The target was the FAS1 domain-containing protein YDR262W from Saccharomyces cerevisiae, possibly a single domain of it.

Target sequence: KNVVNLITFKDSNGKLHKRLAPEEIPPRLHNSQVNSYPLGYKGMRDFSRPAVNLDDILGTQQRKQQEFLAELSPLSLESKLSLVNEVQIFASYVRNDVETYNKVSDPNEDLIIIAPTNRAVSQLTLKPWQFPNNIDKLESDGATEKELDTAIQENISKFVRSHIVVYNDDKNSYKKVSPGCTLLQSIDFTESKKSDSETGGDILLKKEGEVYYVASSRDEKFHAVESIENGSNGVILMVDFTLVGP

Starting nanobody: AVQLQASGGGFVQPGGSLRLSCAASGRTFSRYAMGWFRQAPGKEREFVSAISSSGGSTYYADSVKGRFTISRDNSKNTVYLQMNSLRAEDTATYYCAKDLYYSGSYYFDYWGQGTQVTVSS

Computed backbone of the complex, before any changes:
Amino acid sequence: KNVVNLITFKDSNGKLHKRLAPEEIPPRLHNSQVNSYPLGYKGMRDFSRPAVNLDDILGTQQRKQQEFLAELSPLSLESKLSLVNEVQIFASYVRNDVETYNKVSDPNEDLIIIAPTNRAVSQLTLKPWQFPNNIDKLESDGATEKELDTAIQENISKFVRSHIVVYNDDKNSYKKVSPGCTLLQSIDFTESKKSDSETGGDILLKKEGEVYYVASSRDEKFHAVESIENGSNGVILMVDFTLVGP
Amino acid sequence: AVQLQASGGGFVQPGGSLRLSCAASGRTFSRYAMGWFRQAPGKEREFVSAISSSGGSTYYADSVKGRFTISRDNSKNTVYLQMNSLRAEDTATYYCAKDLYYSGSYYFDYWGQGTQVTVSS
Repeated sequence: KNVVNLITFKDSNGKLHKRLAPEEIPPRLHNSQVNSYPLGYKGMRDFSRPAVNLDDILGTQQRKQQEFLAELSPLSLESKLSLVNEVQIFASYVRNDVETYNKVSDPNEDLIIIAPTNRAVSQLTLKPWQFPNNIDKLESDGATEKELDTAIQENISKFVRSHIVVYNDDKNSYKKVSPGCTLLQSIDFTESKKSDSETGGDILLKKEGEVYYVASSRDEKFHAVESIENGSNGVILMVDFTLVGP
Repeated sequence: AVQLQASGGGFVQPGGSLRLSCAASGRTFSRYAMGWFRQAPGKEREFVSAISSSGGSTYYADSVKGRFTISRDNSKNTVYLQMNSLRAEDTATYYCAKDLYYSGSYYFDYWGQGTQVTVSS
């Protein structure tokens, strides 16, 4: 089992003394009180949906039934991302980064995915594929199709990898910043780190009361985690903001 | 900005055929999934068909499967909808759209004037 629960995991010295145990998903009874196709419908938030939703086009009944059945067994984070309607834009970007997709599907990984909602992504002034490489400028400067494809893929990969943390208890990837606040390293941070002078991380996590909060270490503006989805190889923390932007 | 221009509509008898075209401006056409939607008077806009950026995957609403074929020519910045075996219920204004997020998310925005298709005896 590779489900990760982030309730507590660091002491006041910033050292990780024990790995957070995965939260076990209780087996869902097959009783009829969760005969809940209307429940799946009731659980959907409608107010931030795009004008066209592919789940409606491709048979949302089948996807909601799949999601319902998946709660009866532990599912990978890849499966969980595919089933959570509120993060489908982010999930599609994850599928476009082969290396990350492989990690999200890997039962031997332990991941923390900080998944922005569809609303959070849609509010960006540039789409994730348009930054930090300025795609409009590259196009106007006469970039070849291959150059544009490479720049777009780099943008997508950086966006996705900025939202995913590989949990590994044999690395010093977690560091206390202040009482009750832990610093995490995204995949993007880890791949971009050049020296020990760039120690620490790019993501802050804290818990106050029963609520988890996430911030970019750059601005330290904390946002509440809106929901938590446990998978067999980690956890998804749903947030209404993006950790990086234009 | 990318502009989308749908054309090819007209009057046709039941059982007839039409081919719609959607021309796109801009040099990034080959990077977008494209789709067709339609709207009959008094009805909500409905999905008709979509095609991946490369053309390798196609999608159809159940109401048009087997009768409509979507295709694209990236060298001409154009997506097509071949409509065969037309029925009265296919009467609508048809709109083309592109994928808003470039990620295959299939959240389309609608950027064109539609083209009217009328199927009547």

The site on the target combined strand residues (V4 to L6, H17, K18, L20), helical surfaces (within Q88 to N96, N118 to W129 and E139 to I156) and adjoining loops. Numbering is sequential along each chain and follows no antibody scheme. All structures and binding effects were computed and would need confirming by experiment.

Each design was made from the template, the best sequence up to that point. The first template was the starting nanobody, which could not be placed reliably on the target.

## Design 1: T28V and Y102G

The binder bearing T28V and Y102G was predicted to perform as poorly as the template. CDR1 traded a hydroxyl for a methyl group and CDR3 lost an aromatic ring, but no dependable binding mode emerged. Neither mutation was kept.

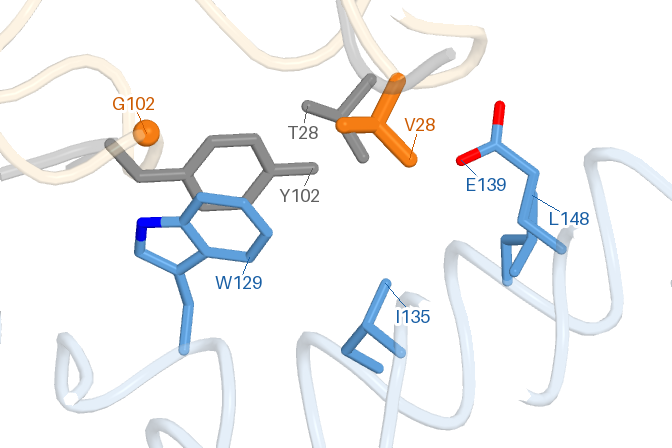
Y102G and T28V with target W129, I135, E139 and L148, the old binder overlaid on the new pose (old side chains gray, new orange, target blue). Here and below, any dashes link polar atoms that lie close in one sampled model; the text follows the consensus of the predictions, so the two can differ.

## Design 2: R31W and Y107F

For the R31W and Y107F variant, predicted affinity held steady at a poor level. Replacing a positive charge in CDR1 and removing a hydroxyl in CDR3 made both loops more hydrophobic without settling the binder's position. The template stayed.

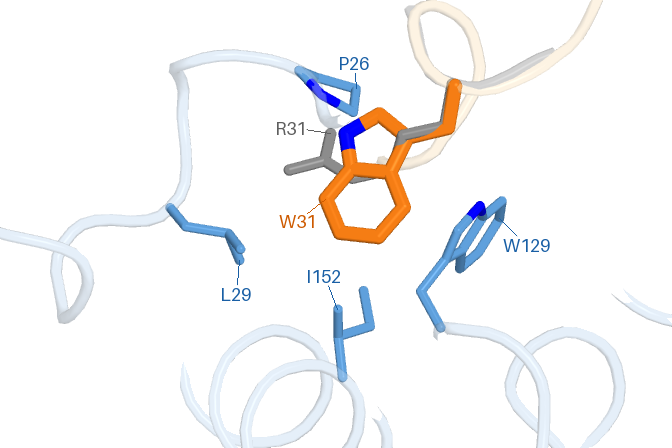
R31W with target P26, L29, W129 and I152, the old binder overlaid on the new pose.

## Design 3: S103F and F108K

After S103F and F108K, the binder was expected to bind as weakly as before. CDR3 gained a ring at one position and exchanged one for a positive charge at another. Its placement remained uncertain, and both mutations were dropped.

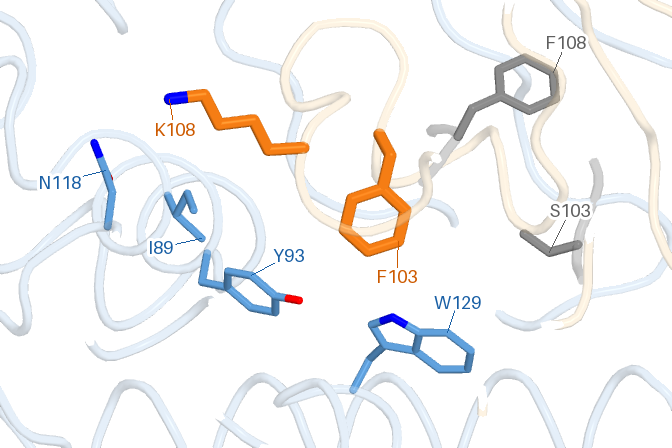
S103F and F108K in overlay, with target I89, Y93, N118 and W129.

## Design 4: L100D and Y102G

In the prediction, the L100D and Y102G variant seemed to bind about as weakly as the template. It nevertheless became the new template, carrying an acid and a flexible glycine forward in CDR3, although it had no trustworthy contacts to suggest an advantage.

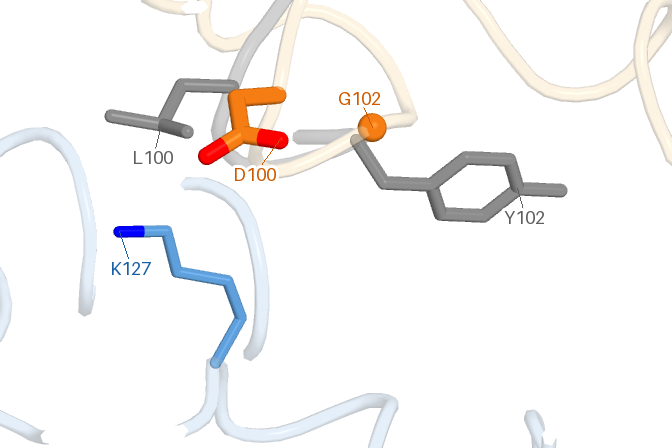
Y102G and L100D in overlay, with target K127.

## Design 5: D100L and G102A

The binder bearing D100L and G102A performed like the template, with equally poor computed binding. Restoring leucine and adding a methyl group in CDR3 left the interface undefined, and the pair was set aside.

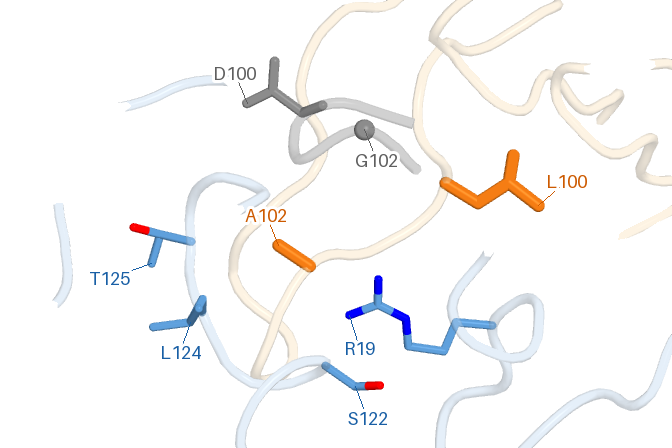
G102A and D100L in overlay, with target R19, S122, L124 and T125.

## Design 6: Y107N

For the Y107N variant, modelled affinity stayed low. A small amide replaced a CDR3 ring, but with neither version reliably docked, the comparison said little about that ring's value. Y107 was retained.

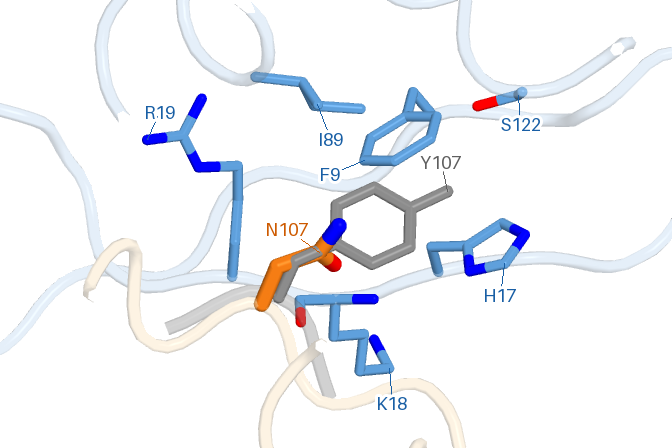
Y107N with target F9, H17, K18, R19, I89 and S122.

## Design 7: S53W and D100L

After S53W and D100L, predicted binding was as poor as before. A bulky indole in CDR2 and leucine in CDR3 offered more surface to bury, yet no convincing fit appeared. The template was unchanged.

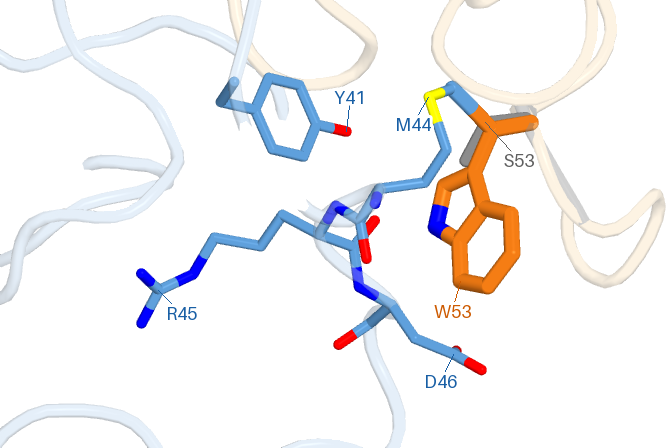
S53W in overlay, with target Y41, M44, R45 and D46.

## Design 8: Y59D and D100L

As modelled, the Y59D and D100L variant seemed to bind no better or worse than the template. In effect, a negative charge moved from CDR3 to CDR2 at the cost of a tyrosine. The binder's orientation stayed unresolved, and neither mutation was adopted.

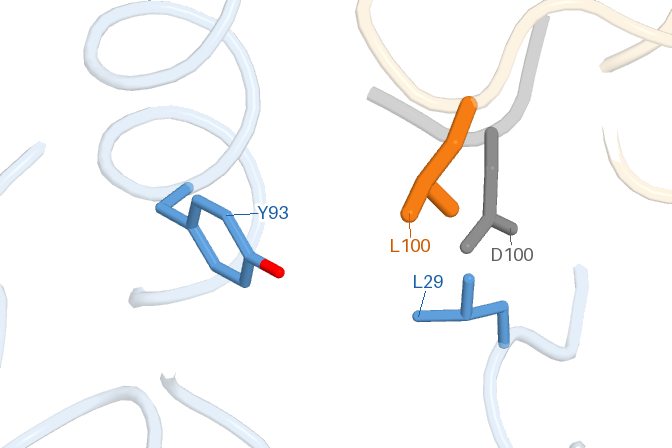
D100L in overlay, with target L29 and Y93.

## Design 9: D100E

The binder bearing D100E was predicted to outperform the template by a wide margin. Where aspartate had given no credible complex, glutamate gave a well-defined one: E100 in CDR3 lay against target K127, and its backbone hydrogen-bonded to target W129.

Glutamate carries the same charge one methylene farther out. That reach may have placed the acid more favorably near the lysine, or allowed a better loop shape, although no salt bridge from E100 was seen. This design became the template.

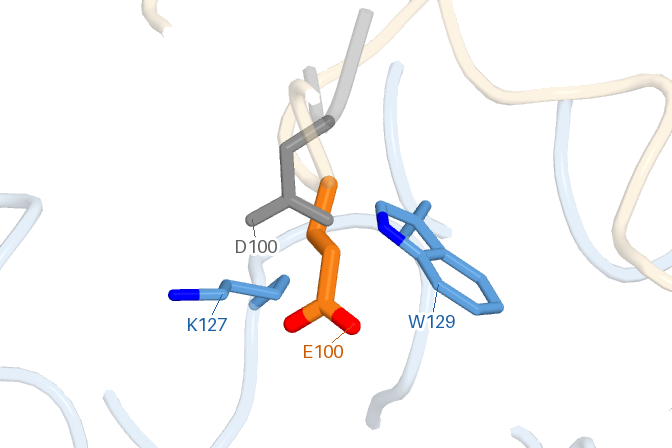
D100E with target K127 and W129.

## Design 10: E100L and S105A

For the E100L and S105A variant, computed affinity declined sharply. In the template's CDR3, E100 had met target K127 and W129, while S105 rested on target I89. With the acid and hydroxyl removed, the defined pose disappeared. The two effects could not be separated, and both mutations were discarded.

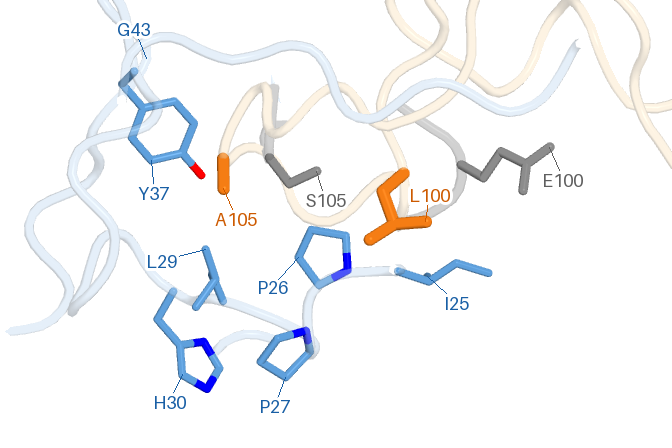
S105A and E100L in overlay, with target I25, P26, P27, L29, H30, Y37 and G43.

## Design 11: E100Q

After E100Q, the binder was expected to bind far more loosely. The contacts with target K127 and W129 gave way to an uncertain placement. Glutamine has glutamate's length without its charge, whereas aspartate has the charge without the length, so the position appeared to need both. E100 stayed.

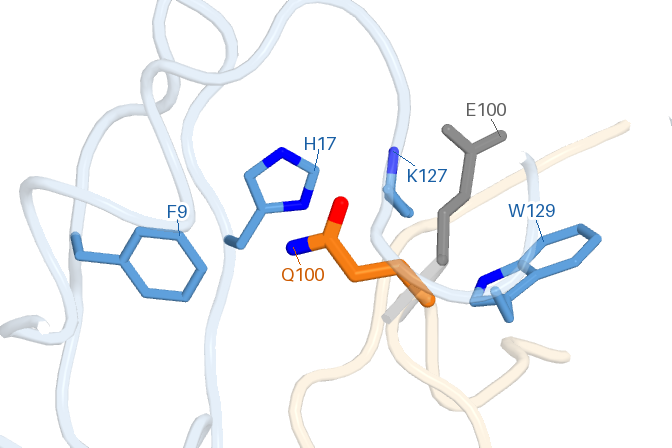
E100Q with target F9, H17, K127 and W129.

## Design 12: E100L and G104N

The E100L and G104N variant seemed, by prediction, to bind much less strongly than the template. G104 in CDR3 had only grazed target S92 and R95, and the new binder had no reliable pose. Losing E100 beside target K127 was a plausible cause, though the asparagine could have contributed. The template stood.

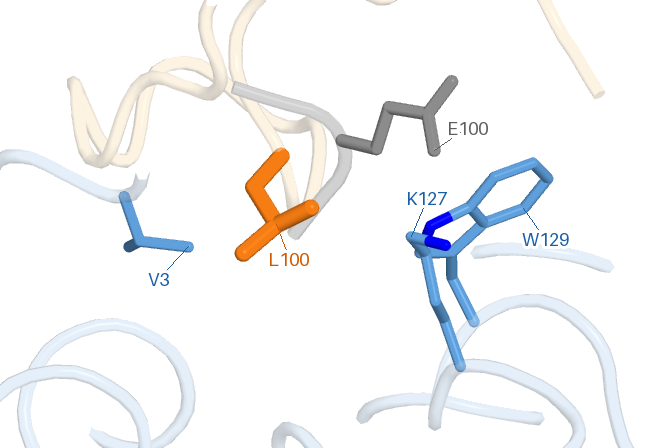
E100L with target V3, K127 and W129.

## Design 13: T28V, G102A and G104D

The binder bearing T28V, G102A and G104D far outperformed the template in predicted binding. Neither T28 nor G102 had made lasting contact. Now V28 in CDR1 nestled against target D149 and I152, with a hydrogen bond from its backbone to target E145, and A102 in CDR3 leaned on target W129. D104, like the glycine before it, only brushed target S92 and R95. Elsewhere, binder R27 gained packing against target E145 and L148, and binder R31 gained a hydrogen bond to target Q153.

Small nonpolar side chains plausibly suited the hydrophobic surfaces of I152 and W129, but no single mutation could be credited. V28 and A102 had each appeared without benefit in designs lacking E100, so any contribution probably depended on the surrounding sequence. All three mutations entered the template.

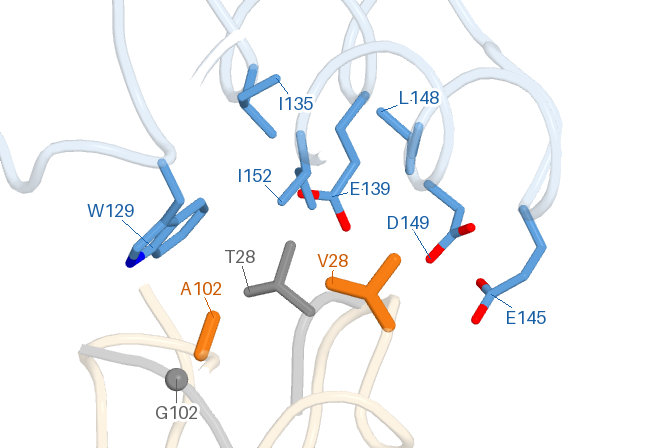
T28V and G102A with target W129, I135, E139, E145, L148, D149 and I152.

## Design 14: S53R and E100T

For the S53R and E100T variant, predicted affinity fell steeply. S53 in CDR2 had made no consistent contact, whereas R53 hydrogen-bonded to target N96. T100 touched target K127 but lacked the backbone hydrogen bond to target W129.

The whole binder also shifted. Its R27 lost a salt bridge to target E145 and packing against E145 and L148, pairing with target E139 instead, while framework F37 and F47 picked up target I7 and P22, respectively. The new contacts apparently did not repay the losses. Removing the glutamate fitted the earlier pattern, but S53R was never tested alone. Neither mutation was kept.

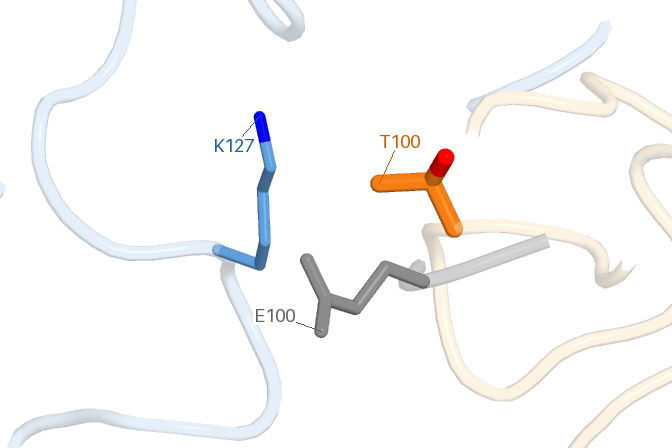
E100T with target K127.

## The resulting binder

Design 13 was the best overall, with a confidently modelled interface and far better predicted binding than the start. Its net mutations were T28V, L100E, Y102A and G104D.

Final sequence: AVQLQASGGGFVQPGGSLRLSCAASGRVFSRYAMGWFRQAPGKEREFVSAISSSGGSTYYADSVKGRFTISRDNSKNTVYLQMNSLRAEDTATYYCAKDEYASDSYYFDYWGQGTQVTVSS

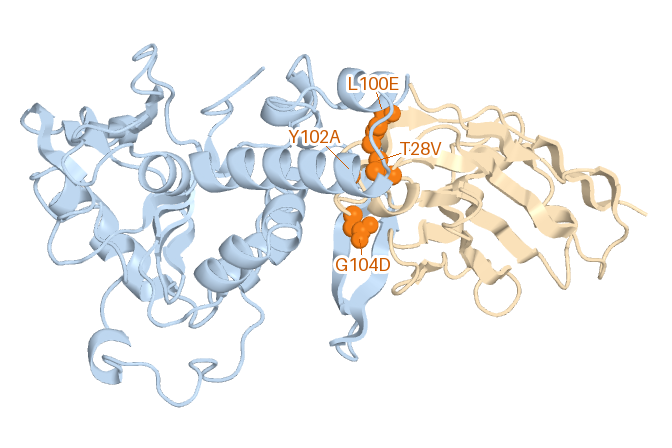
The whole final complex, with the target pale blue, the binder pale orange and side chains that differ from the start as orange spheres.

## What the predictions favored

The clearest preference was for a long acidic side chain, glutamate, at binder position 100, near target K127 and W129. With it in place, the predictions favored small nonpolar residues at 28 and 102, introduced together with D104, whose own role remained unclear.

The rest of the interface suggested further preferences, inferred from contacts alone. In CDR3, aromatic Y101 sat among target I89, Y93, V121, K127 and P128, and Y107 covered target V3, N5, I89 and N118. Binder Y106 and F108 paired backbone to backbone with target L6 and V4, on a strand also covered by framework aromatics F37, F47 and W111. Binder S103 hydrogen-bonded to target S92. Complementary charges completed the fit, with binder R27, R31 and D109 forming salt bridges to target E145, D149 and K127, respectively.

The predictions therefore favored keeping these aromatic and charged residues around E100. They argued against shortening or neutralizing that glutamate, and against accepting new contacts at the cost of shifting CDR1 from its place on the acidic helix.